The target is the DUF4911 domain-containing protein from Desulfonatronum, possibly a single domain of it.

Target sequence: MSESNTGRGPRWSSRIYLRVDPGDIAVMKFFLEACDNLAFLSTISPHTAVARLVFAPDQEIEVRRFLHAVALETPWTEVWSCRGNEP

Starting minibinder: MSESNLEILRLFLRFKREHPDKFKKNEKAFYALLGEAVKRRNVELFKRGIDRFLKESGGITPEEMIKIVEEQ

Modelled complex:
């Protein structure tokens, strides 16, 4: 299936794990979906407020703009992230 | 992402933080307002909806909110 110059590995999306107020997760999820499903946001740990964003690697700039806008109103921290191998 | 939609996001999060009881009471109507404002990229429509929530003592259904913002 892959014709990538990076080899014949499986394809995967970019991911950002973040800690954010659980009360804001639903708003963020709805907004991302309303913006042409920019990224998929899901709760990883409801008690620790860790959420995961999954998105196509070529959307990273737009996802980062979204996260910046969120940061202006409510704090979040990046726990971990990795870049996907295909746009 | 349009600058209008980023502003709508910020206003939504700010309202939720500043008026959590009104947000919770009218949650479905808020999401209907958000969806419509984002679809139209219309910050002023969103602000008009917010002003209505601040003035309304009772609940607003999603359908009522859409009618309100389309009238003015």
């Amino acid at each position: 299936m892959s014709e990538s110059n990076t080899g014949r590995g499986p394809r995967w999306s970019s991911r950002i794990y973040l800690r954010v107020d659980p009360g804001d997760i639903a708003v963020m999820k709805f907004f991302l979906e309303a913006c042409d499903n920019l990224a998929f946001l899901s709760t990883i740990s409801p008690h620790t407020a860790v959420a995961r964003l999954v998105f196509a690697p070529d959307q990273e700039i737009e996802v980062r703009r979204f996260l910046h806008a969120v940061a202006l109103e409510t704090p979040w921290t990046e726990v971990w992230s990795c870049r996907g191998n295909e746009p | 992402m349009s600058e209008s939609n980023l502003e709508i996001l910020r206003l939504f999060l700010r309202f939720k933080r500043e008026h959590p009881d009104k947000f919770k009471k009218n949650e479905k109507a808020f999401y209907a307002l958000l969806g419509e404002a984002v679809k139209r990229r219309n910050v002023e429509l969103f602000k008009r909806g917010i002003d209505r929530f601040l003035k309304e003592s009772g609940g607003i259904t999603p359908e009522e909110m859409i009618k309100i913002v389309e009238e003015q």

Every structure and every effect on binding here is a computed prediction, not a measurement.

## Design 1

Are arginine in place of binder Leu6 and methionine in place of Tyr31 positive, negative or null for affinity?

Prediction: Strongly negative, most likely. Arg6, in the first helix, gains a salt bridge to target Glu62 but sits against the like-charged Arg65, which loses its bridge to binder Glu3. In the second helix, Met31 gives up tyrosine's packing on target Val27 and Phe30 and its hydrogen bond to the Val27 backbone.

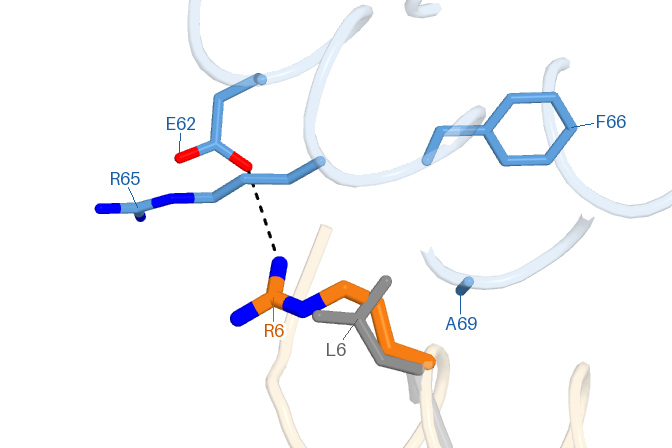
Arginine in place of Leu6 near target Glu62 and Arg65, with the old side chain gray, the new orange and the target blue. Only one of the repeated predictions is pictured each time, with dashes for its possible hydrogen bonds; the text follows the consensus of the predictions, so the two can differ.

## Design 2

What's the likely effect of aspartate in place of binder Glu3 and phenylalanine in place of Tyr31?

Prediction: Likely a gain in binding. Asp3 keeps the salt bridge to target Arg65. Binder Phe31 forfeits the hydrogen bond but packs against target Ala26 as well as Val27 and Phe30, a nonpolar patch that may suit a ring without a hydroxyl. Both replacements enter the running best.

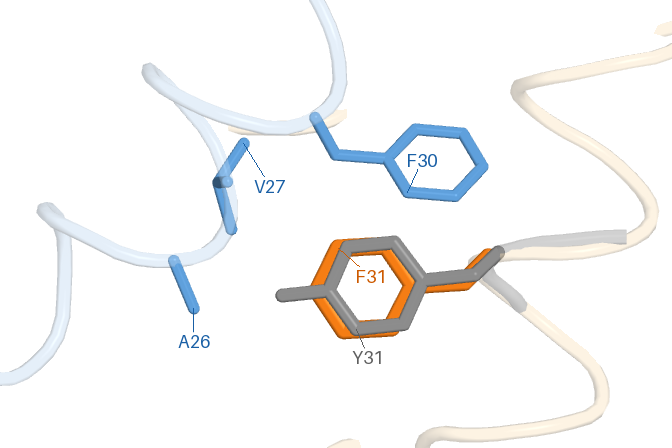
Phenylalanine in place of Tyr31, beside target Ala26, Val27 and Phe30.

## Design 3

Do methionine in place of binder Leu6 and histidine in place of Phe31 tend to improve or spoil binding?

Prediction: They tend to spoil it badly. Met6 stays on target Arg65 and trades Ala69 for Phe66. The smaller, more polar His31 holds only target Phe30, and binder Leu13 and Lys16 come away from Val27. Poorer coverage of that valine may be the cost.

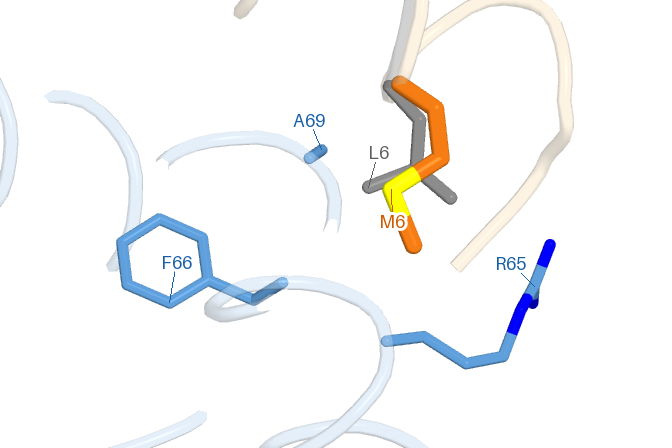
Methionine in place of Leu6, near target Arg65, Phe66 and Ala69.

## Design 4

How do methionine in place of binder Lys16 and leucine in place of Phe31 rate for affinity?

Prediction: Very negative, most likely, and the binder cannot be placed reliably. Lys16 makes a salt bridge to target Asp24 and a hydrogen bond to the Gly23 backbone; methionine's side chain offers neither. Leucine also removes the aromatic ring, so the blame cannot be divided.

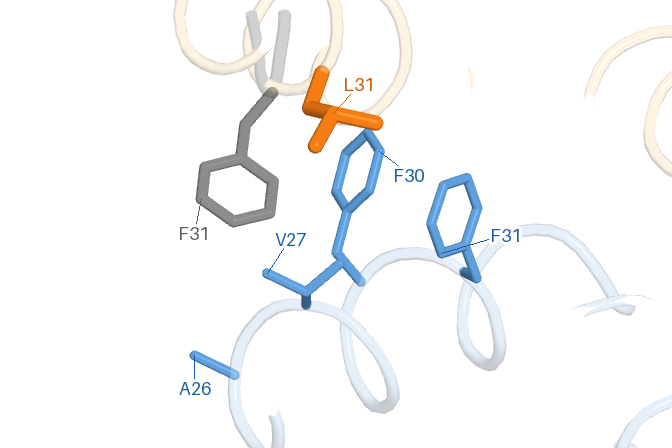
Leucine in place of binder Phe31, near target Ala26, Val27 and Phe30.

## Design 5

What should we expect from leucine in place of binder Lys16 and glutamine in place of Gly35?

Prediction: Likely a large loss in binding, with no dependable pose. Again the charge facing target Asp24 disappears. Gly35 only grazes target Phe30, and a longer side chain might crowd it.

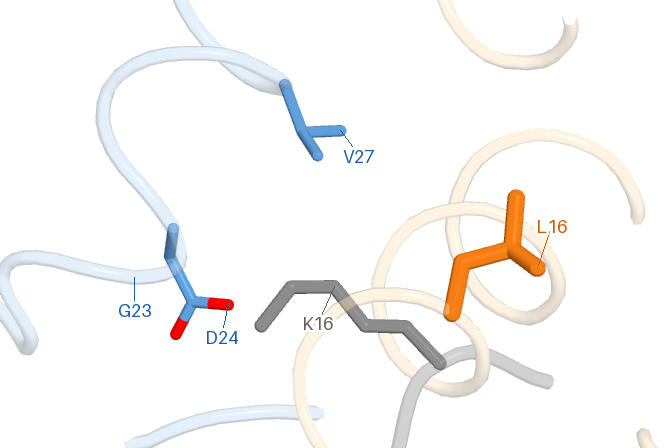
Leucine in place of Lys16, overlaid on the earlier pose near target Gly23, Asp24 and Val27.

## Design 6

Would lysine in place of binder Asn5 and tyrosine in place of Arg17 help or harm binding?

Prediction: They should harm it greatly, and the docking becomes uncertain. Lysine brings charge to a position resting on target Phe31. Tyrosine cannot reproduce Arg17's salt bridge to target Glu73. Either could matter.

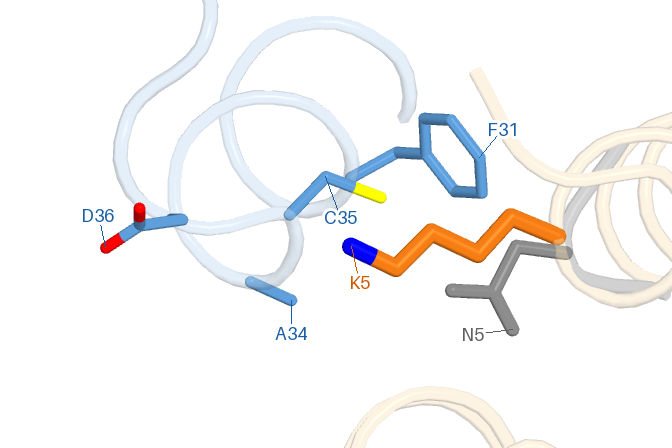
Lysine in place of Asn5, overlaid on the earlier pose near target Phe31 and Cys35.

## Design 7

Positive, negative or null for affinity: glutamate in place of binder Asp3 and leucine in place of Phe31?

Prediction: Strongly negative, most likely. Glu3 still pairs with target Arg65, whereas Leu31 keeps Phe30 but loses Ala26 and Val27. Binder Arg10 also drops its bridge to Glu73. The contacts suggest that leucine covers the patch less well than a flat ring.

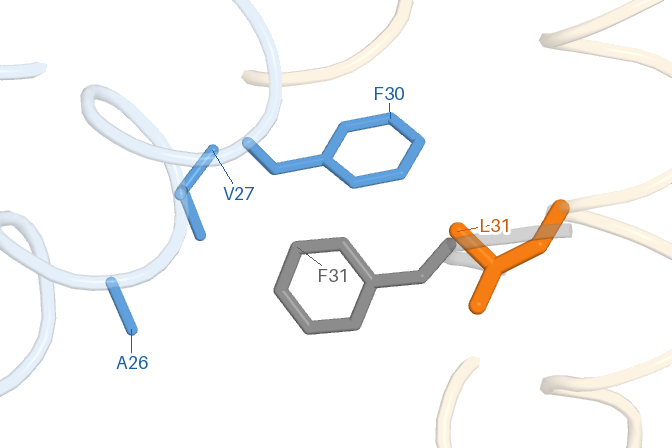
Leucine in place of binder Phe31, beside target Ala26, Val27 and Phe30.

## Design 8

What's the likely effect of glutamate in place of binder Phe12 and isoleucine in place of Phe31?

Prediction: Likely a steep loss, leaving no trustworthy pose. Both original rings lie against target Val27. Exchanging them for a charge and a smaller branched group plausibly strips away that nonpolar cover.

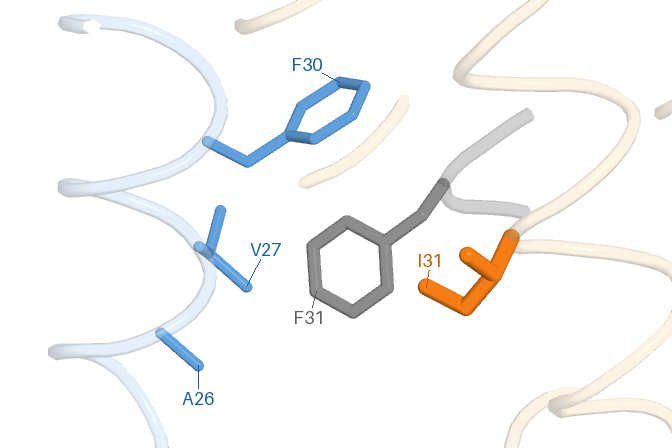
Isoleucine in place of binder Phe31, near target Ala26, Val27 and Phe30.

## Design 9

Do alanine in place of binder Phe23 and phenylalanine in place of Leu34 improve or spoil binding?

Prediction: They seem to do neither, so the running best stands. In the second helix, Phe23 merely brushes target Val27, and alanine makes no lasting contact. Phe34 extends from target Phe30 to Val27 and Phe31, but binder Lys16 loses its bridge to Asp24. Gains and losses may cancel.

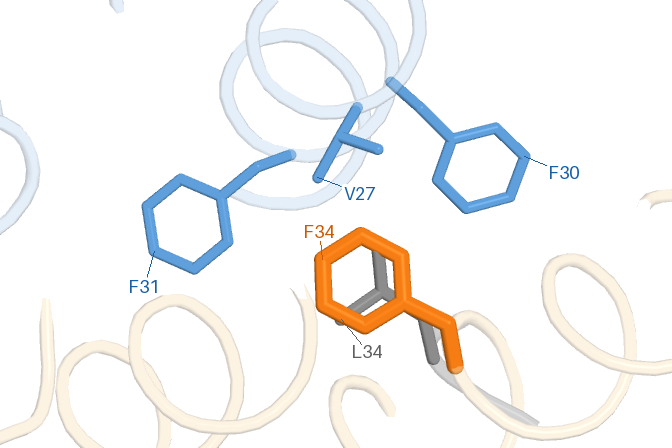
Phenylalanine in place of Leu34, beside target Val27, Phe30 and Phe31.

## Design 10

How would you rate alanine in place of binder Leu9 and tyrosine in place of Phe12 for affinity?

Prediction: Heavily negative, most likely. Tyr12 preserves the contact with target Val27. Leu9 spans target Phe31 and Phe66, but alanine reaches only Phe31, perhaps leaving the space underfilled. Binder Arg10 also loses its bridge to Glu73.

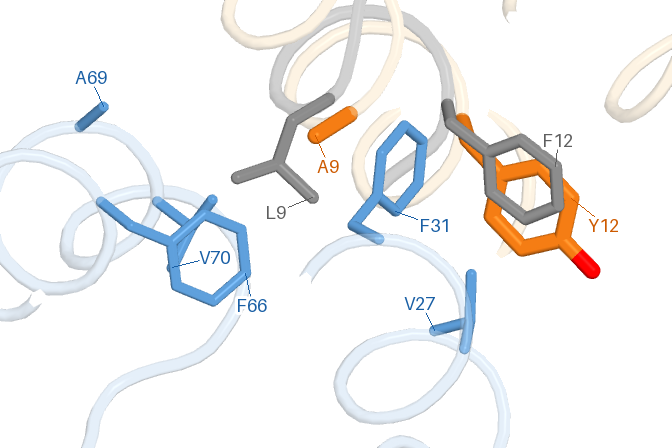
Alanine in place of Leu9 and tyrosine in place of Phe12, near target Val27, Phe31 and Phe66.

## Design 11

What follows from tryptophan in place of binder Met1 and asparagine in place of Arg17?

Prediction: Likely a large loss in binding. At the binder's tip, Trp1 still packs on target Phe31, Cys35, Leu38 and Phe66 but lacks Met1's backbone hydrogen bonds to Glu62 and Arg65. Asn17 keeps the hydrogen bond to the Glu73 backbone without the salt bridge. The missing polar links may explain the drop.

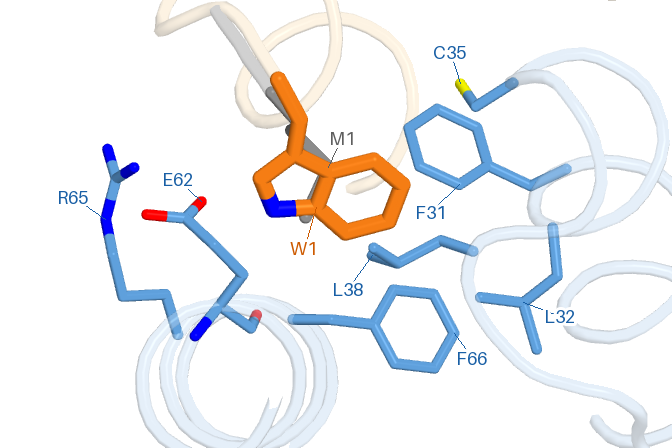
Tryptophan in place of Met1, near target Phe31, Cys35, Leu38 and Phe66.

## Design 12

Will methionine in place of binder Asn5 and glutamate in place of Leu6 help or hurt binding?

Prediction: They should hurt it severely, and no clear binding position emerges. Asn5 touches target Phe31, while Leu6 lies on Arg65 and Ala69. Glutamate might seem a partner for Arg65, but this spot may need nonpolar packing more.

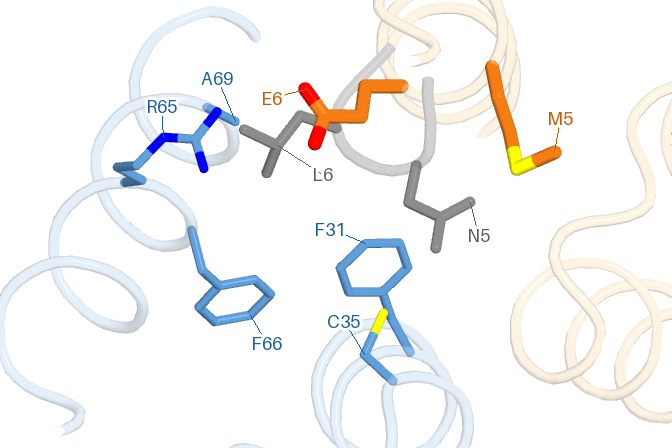
Methionine in place of Asn5 and glutamate in place of Leu6, overlaid on the earlier pose near target Phe31, Arg65 and Ala69.

## Design 13

Are histidine in place of binder Asn5 and isoleucine in place of Leu9 positive, negative or null for affinity?

Prediction: Null, most likely, and neither is kept. His5 adds target Cys35 to its Phe31 contact. Ile9 retains Phe31 and loses Phe66, just as alanine does, so that lost contact alone probably does not explain design 10.

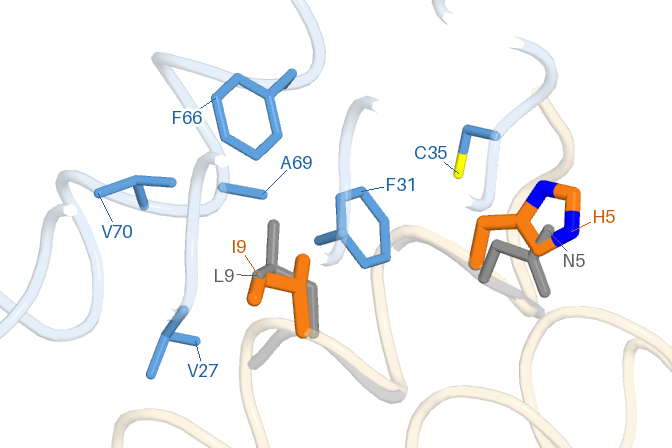
Histidine in place of Asn5 and isoleucine in place of Leu9, near target Phe31, Cys35 and Phe66.

## Design 14

What's the likely effect of proline in place of binder Met1 and methionine in place of Leu34?

Prediction: Likely a gain in binding. Pro1 gives up target Phe66 and the hydrogen bond to Glu62, but packs on Phe31, Cys35, Leu38 and Glu62 and keeps the backbone bond to Arg65. Flexible Met34 reaches both target Phe30 and Phe31, and binder Leu6 now meets Phe31 too. Closer packing around that ring may be the benefit. Both replacements join the running best.

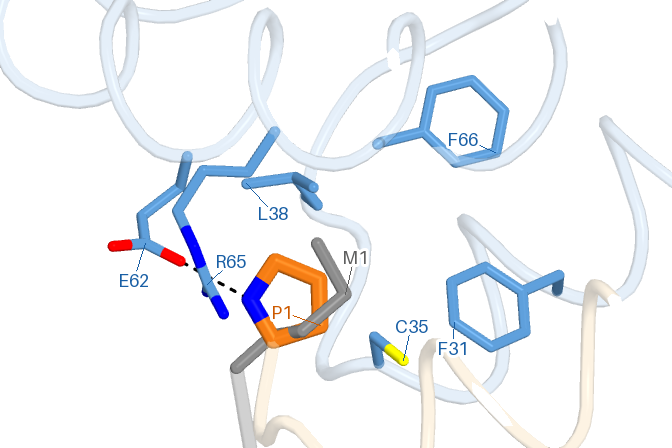
Proline in place of Met1, near target Phe31, Cys35, Leu38, Glu62 and Arg65.

## Design 15

Do glutamate in place of binder Pro1 and isoleucine in place of Asn5 tend to improve or spoil binding?

Prediction: They tend to spoil it considerably. Ile5 adds target Cys35 to its Phe31 contact, but Glu1 loses all of proline's stable contacts. An acid probably fits poorly in this largely nonpolar site beside target Glu62.

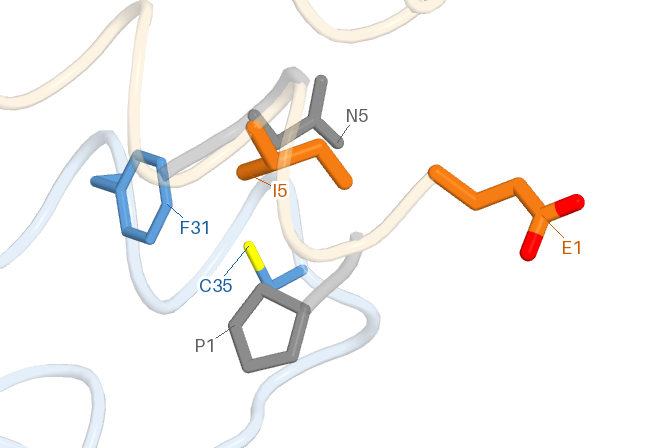
Glutamate in place of Pro1 and isoleucine in place of Asn5 near target Phe31 and Cys35, with the old binder overlaid on the new pose.

## Design 16

How do tyrosine in place of binder Arg14 and tryptophan in place of Met34 rate for affinity?

Prediction: Sharply negative, most likely. Tyr14 touches target Glu73 but forfeits the salt bridge. Trp34 adds target Val27, yet binder Arg10 leaves Ala69 and Val38 leaves Phe31. Lost charge, excess bulk or both could be responsible.

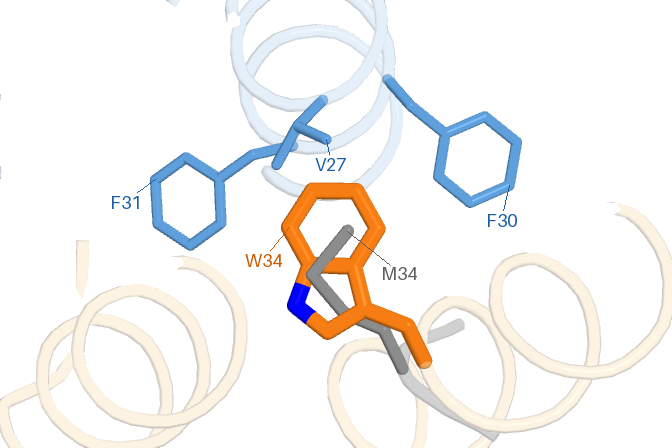
Tryptophan in place of Met34, beside target Val27, Phe30 and Phe31.

## Design 17

What should we expect from isoleucine in place of binder Val38 and valine in place of Phe53?

Prediction: Likely a gain in binding. Slightly longer than valine, Ile38 keeps target Phe31 and Ala34 and also reaches Cys35. Position 53, in the third helix, has no persistent target contact before or after, though an indirect effect is possible. Both are carried into the running best.

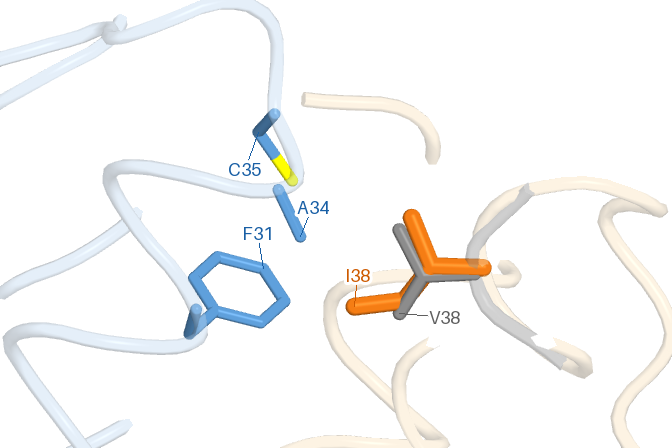
Isoleucine in place of Val38, beside target Phe31, Ala34 and Cys35.

## Design 18

Would lysine in place of binder Asp3 and arginine in place of Ile38 improve or spoil binding?

Prediction: They should spoil it badly, and the pose becomes unreliable. Lys3 would face target Arg65 with a like charge instead of a salt bridge. Arg38 would bring charge to the nonpolar surface that isoleucine covers.

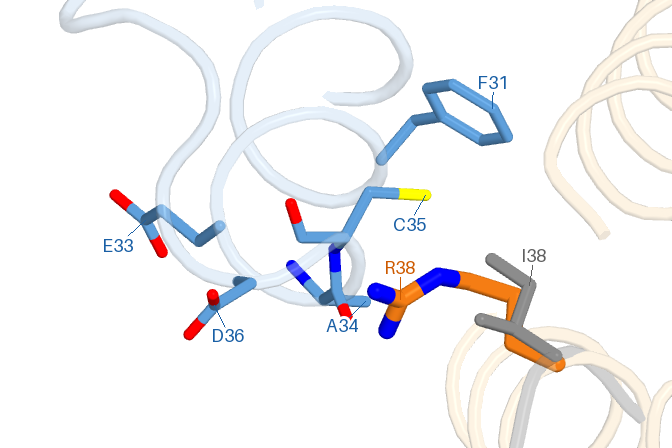
Arginine in place of Ile38, overlaid on the earlier pose near target Phe31, Ala34 and Cys35.

## What the predictions favor

The best overall is design 17: PSDSNLEILRLFLRFKREHPDKFKKNEKAFFALMGEAIKRRNVELFKRGIDRVLKESGGITPEEMIKIVEEQ

It carries Pro1, Asp3, Phe31, Met34, Ile38 and Val53, and is predicted to bind far better than the start, with a confidently modelled interface.

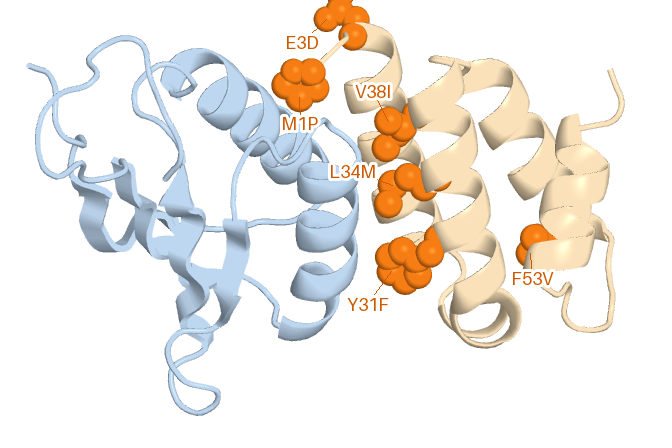
The final complex, with the target pale blue, the binder pale orange and side chains changed from the start as orange spheres.

Because replacements come in pairs, individual preferences are inferences. The predictions favor a nonpolar center: binder Pro1, Leu6, Leu9, Met34 and Ile38 around target Phe31, with Phe12 and Leu13 on target Val27. Binder position 31 does best with phenylalanine across target Ala26, Val27 and Phe30.

Around that center, they favor complementary charges: an acid at binder position 3 for target Arg65, Lys16 for Asp24, and arginines at 10, 14 and 17 for Glu73. They argue against removing these charges, shrinking Leu9 to alanine, using histidine or a nonaromatic side chain at binder position 31, and placing charge at 1, 6, 12 or 38.